# Substitutions in a minibinder against a rice Dicer domain

The target was the DRBM domain of endoribonuclease Dicer homolog 4 from Oryza sativa subsp. japonica.

Target sequence: TARSFLFELCAANYWKPPEFKLCKEEGPSHLRKFTYKVVVEIKGASATLLECHSDGKLQKKAAQEHAAQGALWCLKQ

Starting binder: GPRRIPVYIRPASPDAEEPVLVIPGRPVPNGPPDEYWLIIIPIEGISKDELIRLVSKELGVEFDSEEEVTEEQIKKILRVVRRVIEGKQ

The two are predicted to dock like this:
């Protein structure tokens, strides 16, 4: 999964584990959407934070996965 | 033509010299067309004005704190940010 790969990437680079937080949930209970953010602390000449927010997803795991995909996209550039 | 997405280089706070790069969503190149991210990168060790100068140089056009740019230009901006983080300016 992208979430699992992001954890492995951070460990391989000797960064802290990525931090996932629920930002928002909205909609009726049978169509509830969740938005997560992930924060990655990148070590370099100074510490820099990469924060990526997911789209609204019907499952918390899908929102975490989407946020991780965005963070990985940024890190691969 | 290629899709254009707004990108912002703003002060981290109203009085800060340090910039934050904000990309308020974009489609992924090979993903579903409705996928949307919000990307926020506070950048230490550089002023907003200096980052704007470096980004403008990299893109070969004037970047004025807020511009609509292509995906390829976003990749170039992110490469500038990587070099700043790594101390390779």
């Amino acid at each position: 999964t992208a979430r699992s790969f992001l954890f492995e990437l951070c460990a391989a680079n000797y960064w802290k584990p990525p931090e996932f937080k629920l930002c928002k949930e909205e909609g009726p209970s049978h169509l509830r959407k969740f938005t997560y953010k992930v924060v990655v602390e990148i070590k370099g000449a100074s510490a820099t934070l990469l924060e990526c927010h997911s789209d609204g997803k019907l499952q918390k795991k899908a929102a975490q996965e989407h946020a991780a995909q965005g963070a990985l996209w940024c890190l691969k550039q | 033509g290629p899709r254009r997405i707004p990108v912002y280089i703003r002060p981290a706070s109203p009085d800060a010299e340090e910039p934050v790069l904000v990309i308020p969503g974009r489609p992924v190149p090979n993903g579903p067309p409705d996928e949307y991210w919000l990307i926020i990168i506070p950048i230490e060790g550089i002023s907003k004005d200096e980052l704007i100068r470096l980004v403008s140089k990299e893109l070969g056009v004037e970047f004025d704190s807020e511009e609509e740019v292509t995906e390829e230009q976003i990749k170039k901006i992110l490469r500038v940010v990587r070099r700043v983080i790594e101390g390779k300016q």

All structures and outcomes were computed, not measured, with each effect judged by comparing predicted interfaces.

## Trial 1

E35->D, in a binder loop, scored level with the starting design, which remained the working design. Glutamate had only grazed the target. The shorter aspartate formed a salt bridge with target K57 and packed against target H66, but lay near the negative charge of target D55. Binder I40 also lost its packing on target E51, so these effects may have cancelled.

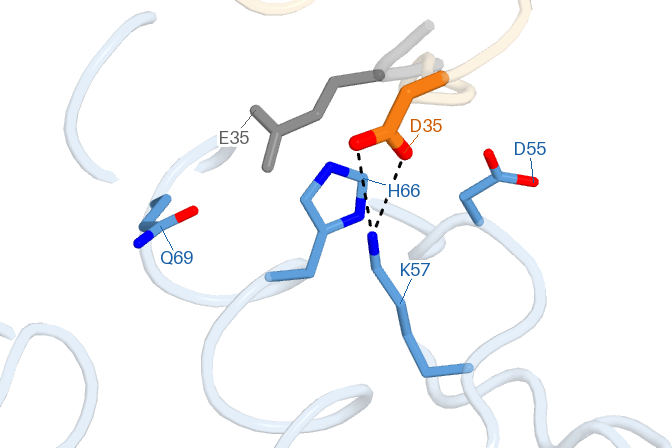
Close-up of E35->D with target D55, K57, H66 and Q69, showing the old side chain in gray, the new in orange and target residues in blue. These views use one predicted model apiece and draw its polar contacts as dashes; the discussion ignores those that don't recur across predictions.

## Trial 2

I40->T, in the binder's third strand, was predicted to weaken binding and was dropped. Isoleucine had packed against target E51 while their backbones hydrogen-bonded, as paired strands do. The smaller, polar threonine kept the backbone bond but lost the packing, while binder I39 gained contact with target C52.

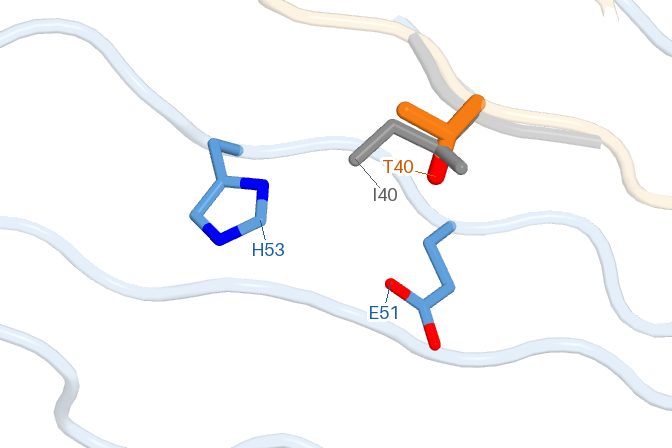
Close-up of I40->T with target E51 and H53.

## Trial 3

I40->F scored below the working design and was discarded. Phenylalanine preserved both interactions with target E51 and extended its packing to target H53, and binder I39 again reached target C52. These contacts did not explain the loss.

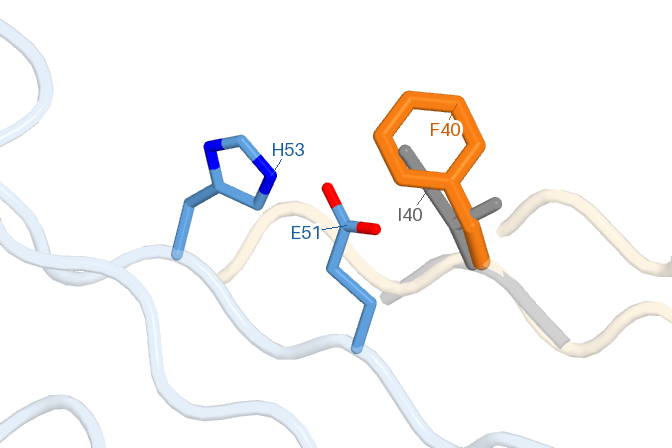
Close-up of I40->F with target E51 and H53.

## Trial 4

P42->R, further along that strand, gave a predicted gain and entered the working design. Proline had packed against target L49 but had no backbone NH to donate. Arginine made a backbone hydrogen bond with L49, and binder E44 now bonded to the backbone of target A47 and packed against it. Binder I39 also reached target W73. The benefit probably came from longer strand pairing rather than added charge.

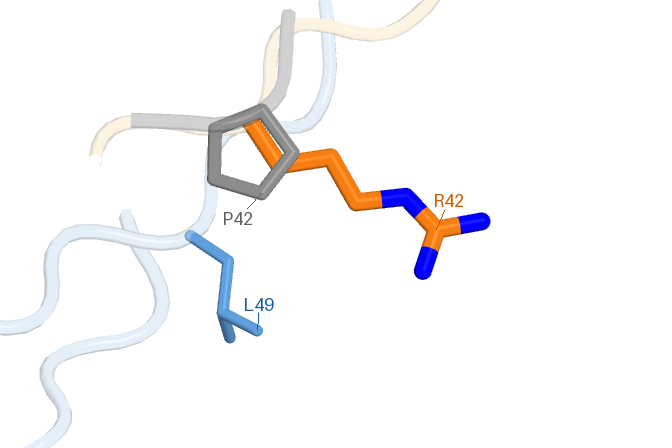
Close-up of P42->R with target L49.

## Trial 5

I85->T, in the binder's second helix, was predicted to strengthen binding and was kept. Isoleucine had packed against target I42 and T48, with backbone bonds to target A45 and S46. Threonine gave up the I42 contact, retained the others and added a hydrogen bond to T48. Binder I39 lost its contact with target W73. A side chain able to pair with the T48 hydroxyl seemed to suit this site.

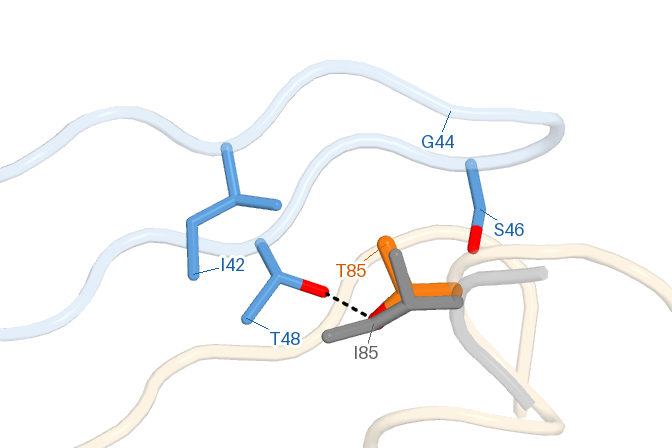
Close-up of I85->T with target I42, G44, S46 and T48.

## Trial 6

Together, I39->P and E86->D produced a large predicted loss, and neither was retained. In the binder's strand, isoleucine had packed against target C74, and proline touched both C74 and C52. Either acid at helix position 86 only brushed target A45, and binder R42 gained packing on target L49. Proline may have distorted the pairing strand, but neither substitution was tested alone.

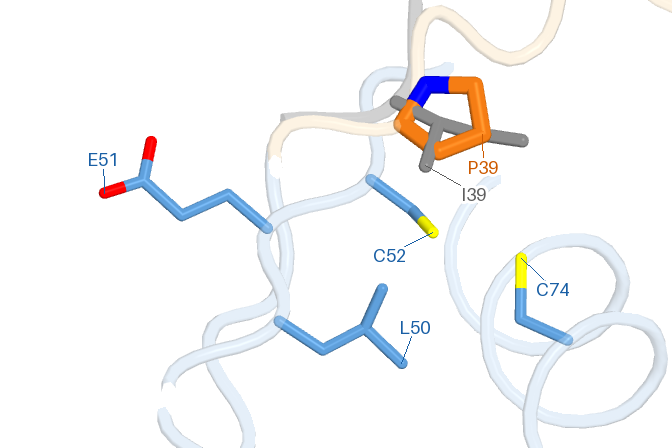
Close-up of I39->P with target L50, E51, C52 and C74.

## Trial 7

E86->W was expected to hurt and was set aside. Where glutamate had hardly met the target, tryptophan packed against target W15, I42 and L75 and hydrogen-bonded to the L75 backbone. However, binder T85 lost its bonds to target S46 and T48, and binder K75 lost its packing on target Q77. Accommodating the large ring apparently cost more than it supplied.

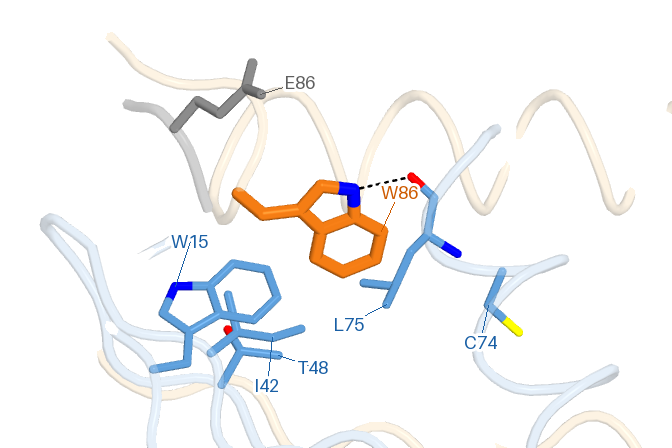
Close-up of E86->W with target W15, I42, T48, C74 and L75, the old binder laid onto the new pose.

## Trial 8

Y36->L made no appreciable predicted difference, so tyrosine stayed. Both residues, at this position in the binder's strand, only skimmed target H53, S54, D55 and H66. The aromatic ring therefore appeared to contribute little.

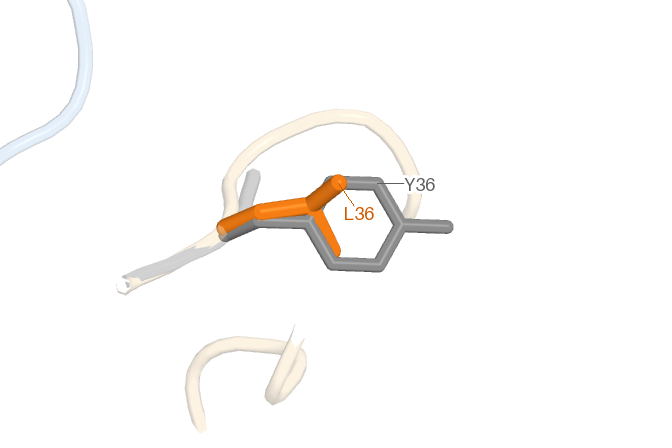
Close-up of Y36->L, with no target residue near enough to be drawn.

## Trial 9

I43->V scored on a par with the working design and was not adopted. Both beta-branched side chains made only marginal contact with target A47 and T48, so trimming a carbon from this strand residue probably removed nothing important.

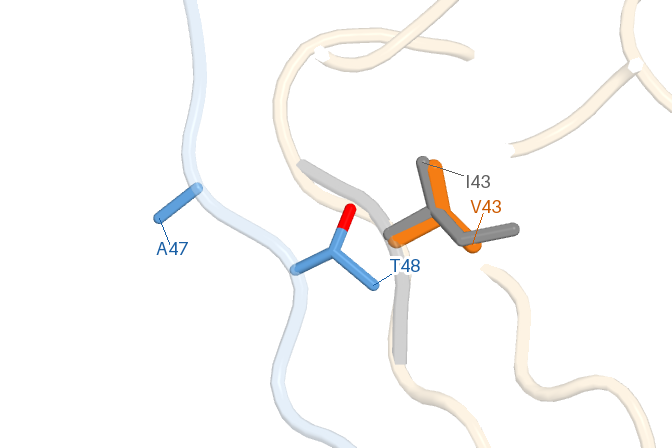
Close-up of I43->V with target A47 and T48.

## Trial 10

V28->M and K75->G were jointly predicted to be neutral and were not carried forward. In a binder loop, valine had grazed target H66, and methionine grazed Q69 as well. In the helix, glycine gave up lysine's packing on target W73 and Q77, while binder R42 gained packing on target L49. The lysine contacts seemed dispensable, although compensation could not be excluded.

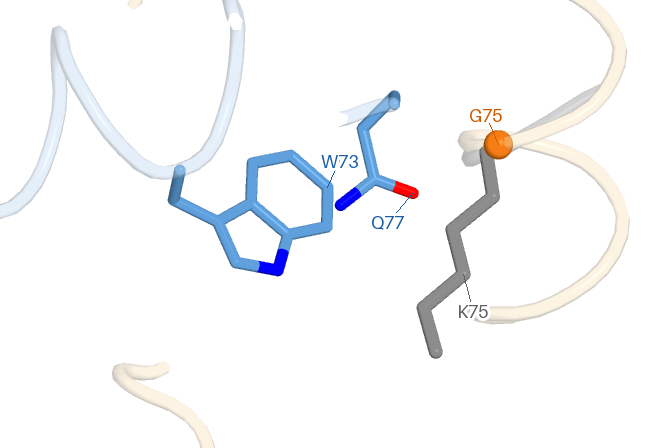
Close-up of K75->G with target W73 and Q77.

## Trial 11

Combining I41->V and L78->M brought neither a predicted gain nor a loss, and the working design stood. The shorter valine lost the strand's packing against target L50. Methionine, hydrophobic like leucine, preserved the helix's contacts with target W73, C74 and Q77. Binder I39 regained target W73 while binder K75 lost target Q77, suggesting some tolerance for repacking.

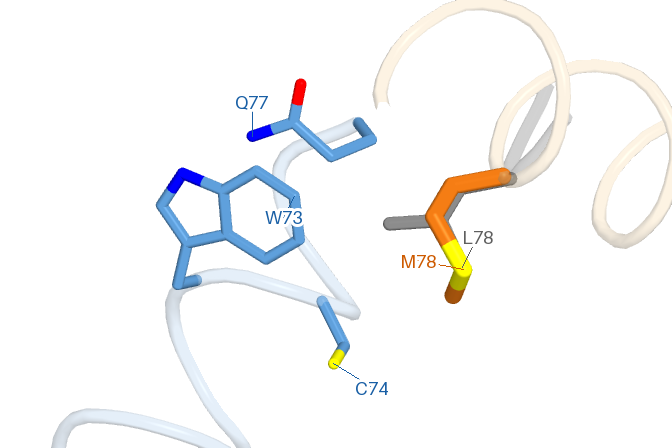
Close-up of L78->M with target W73, C74 and Q77.

## Trial 12

I43->R resulted in a predicted loss and was rejected. Unlike the barely engaged isoleucine, arginine hydrogen-bonded to target S46, T48 and the A47 backbone, and packed against T48. Binder T85, however, lost its backbone bond with S46 and its packing on T48. The long side chain probably competed with T85 for the same patch.

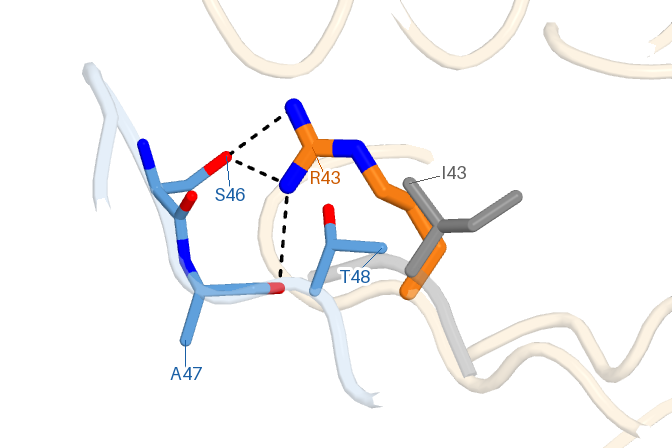
Close-up of I43->R with target S46, A47 and T48.

## Trial 13

The loop substitutions R26->L and G31->R together scored above the working design, and both were carried forward. Leucine packed against target W73, as arginine had, and binder I39 gained target C52. Neither residue at position 31 made a persistent target contact. A nonpolar side chain may have suited the tryptophan ring better, or replacing glycine may have steadied the loop, but the trial could not apportion credit.

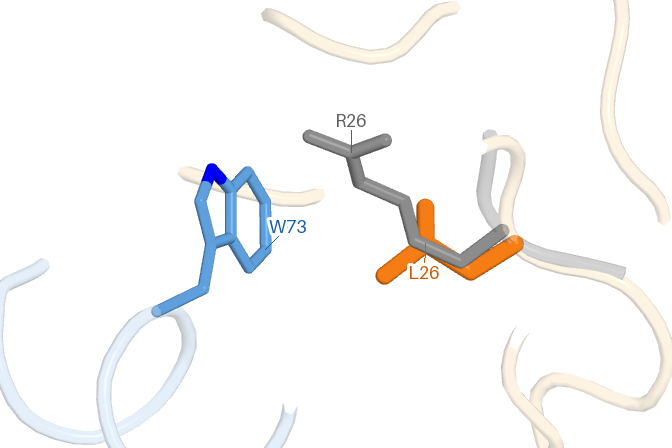
Close-up of R26->L with target W73.

## Trial 14

T85->Q left predicted binding essentially unchanged, and threonine was retained. Glutamine kept the backbone bonds to target A45 and S46 and both interactions with target T48. It also packed against target I42, while binder I43 packed against T48. The tie supported the inference that hydrogen bonding to T48 mattered more here than side-chain size.

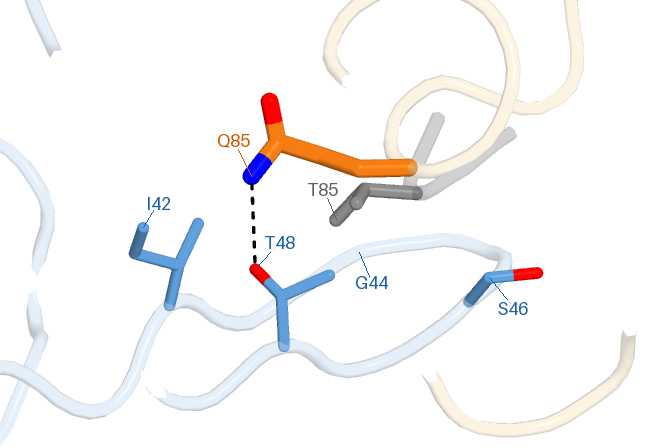
Close-up of T85->Q with target I42, G44, S46 and T48.

## Trial 15

P29->T with R82->Y scored about the same as the working design, and the pair was dropped. Threonine lost the loop proline's packing on target W73. In the helix, arginine's hydrogen bond to the target L75 backbone gave way to tyrosine's bond to the C74 backbone and packing on Q77. Binder R79 bonded to the target Q77 backbone, and binder T85 reached target I42. These changes may have offset one another.

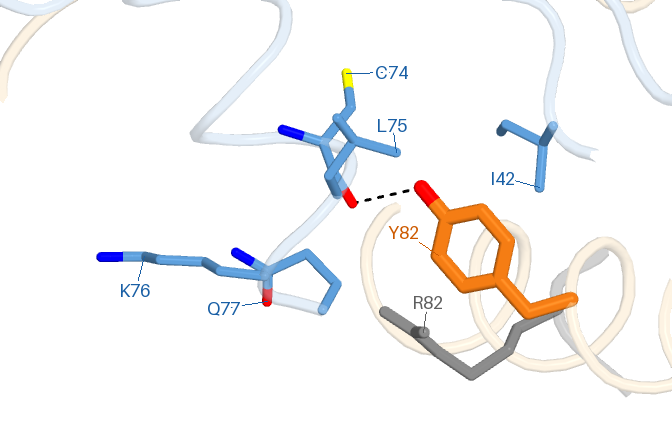
Close-up of R82->Y with target I42, C74, L75, K76 and Q77.

## Trial 16

I40->N was expected neither to help nor to hurt, so isoleucine remained. Asparagine kept the backbone bond with target E51 but lost the packing, just as threonine had in an earlier working design. Lost packing alone therefore could not account for threonine's result, and the contacts left this position's preferences unexplained.

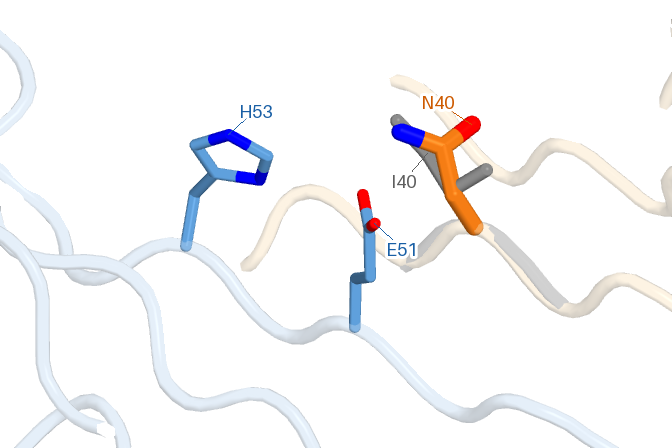
Close-up of I40->N with target E51 and H53.

## The final design and the target's preferences

The best design carried R26->L, G31->R, P42->R and I85->T. It scored far above the start, with a confidently predicted interface.

Final binder: GPRRIPVYIRPASPDAEEPVLVIPGLPVPNRPPDEYWLIIIRIEGISKDELIRLVSKELGVEFDSEEEVTEEQIKKILRVVRRVTEGKQ

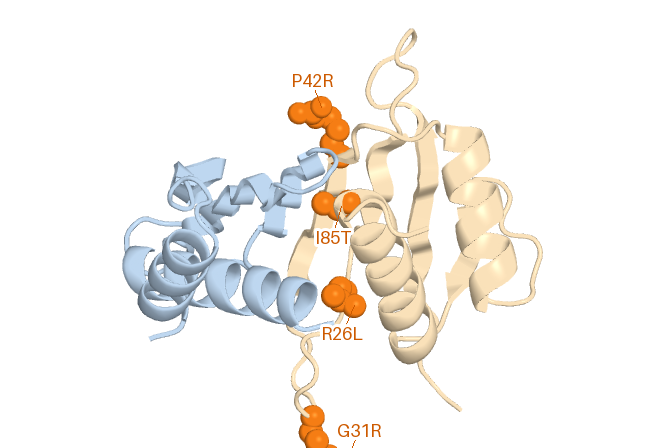
The whole final complex, with the target pale blue, the binder pale orange and side chains that differ from the start as orange spheres.

The predictions favored continuous backbone pairing, with binder L38, I40, R42 and E44 bonded to target H53, E51, L49 and A47. Position 42 appeared to need a free backbone NH, and isoleucine was not bettered at 40. Binder W37, never varied, lay against target C52, H66, Q69, G70 and W73. The best design also surrounded target W73 and C74 with nonpolar side chains, including binder L26, P29, I39, I74 and L78. At binder position 85, the predictions favored a polar partner for target T48, either threonine or glutamine.

They argued against proline in the pairing strand, threonine or phenylalanine at binder position 40, and arginine at 43 or tryptophan at 86, whose new contacts came at the expense of those made by binder T85.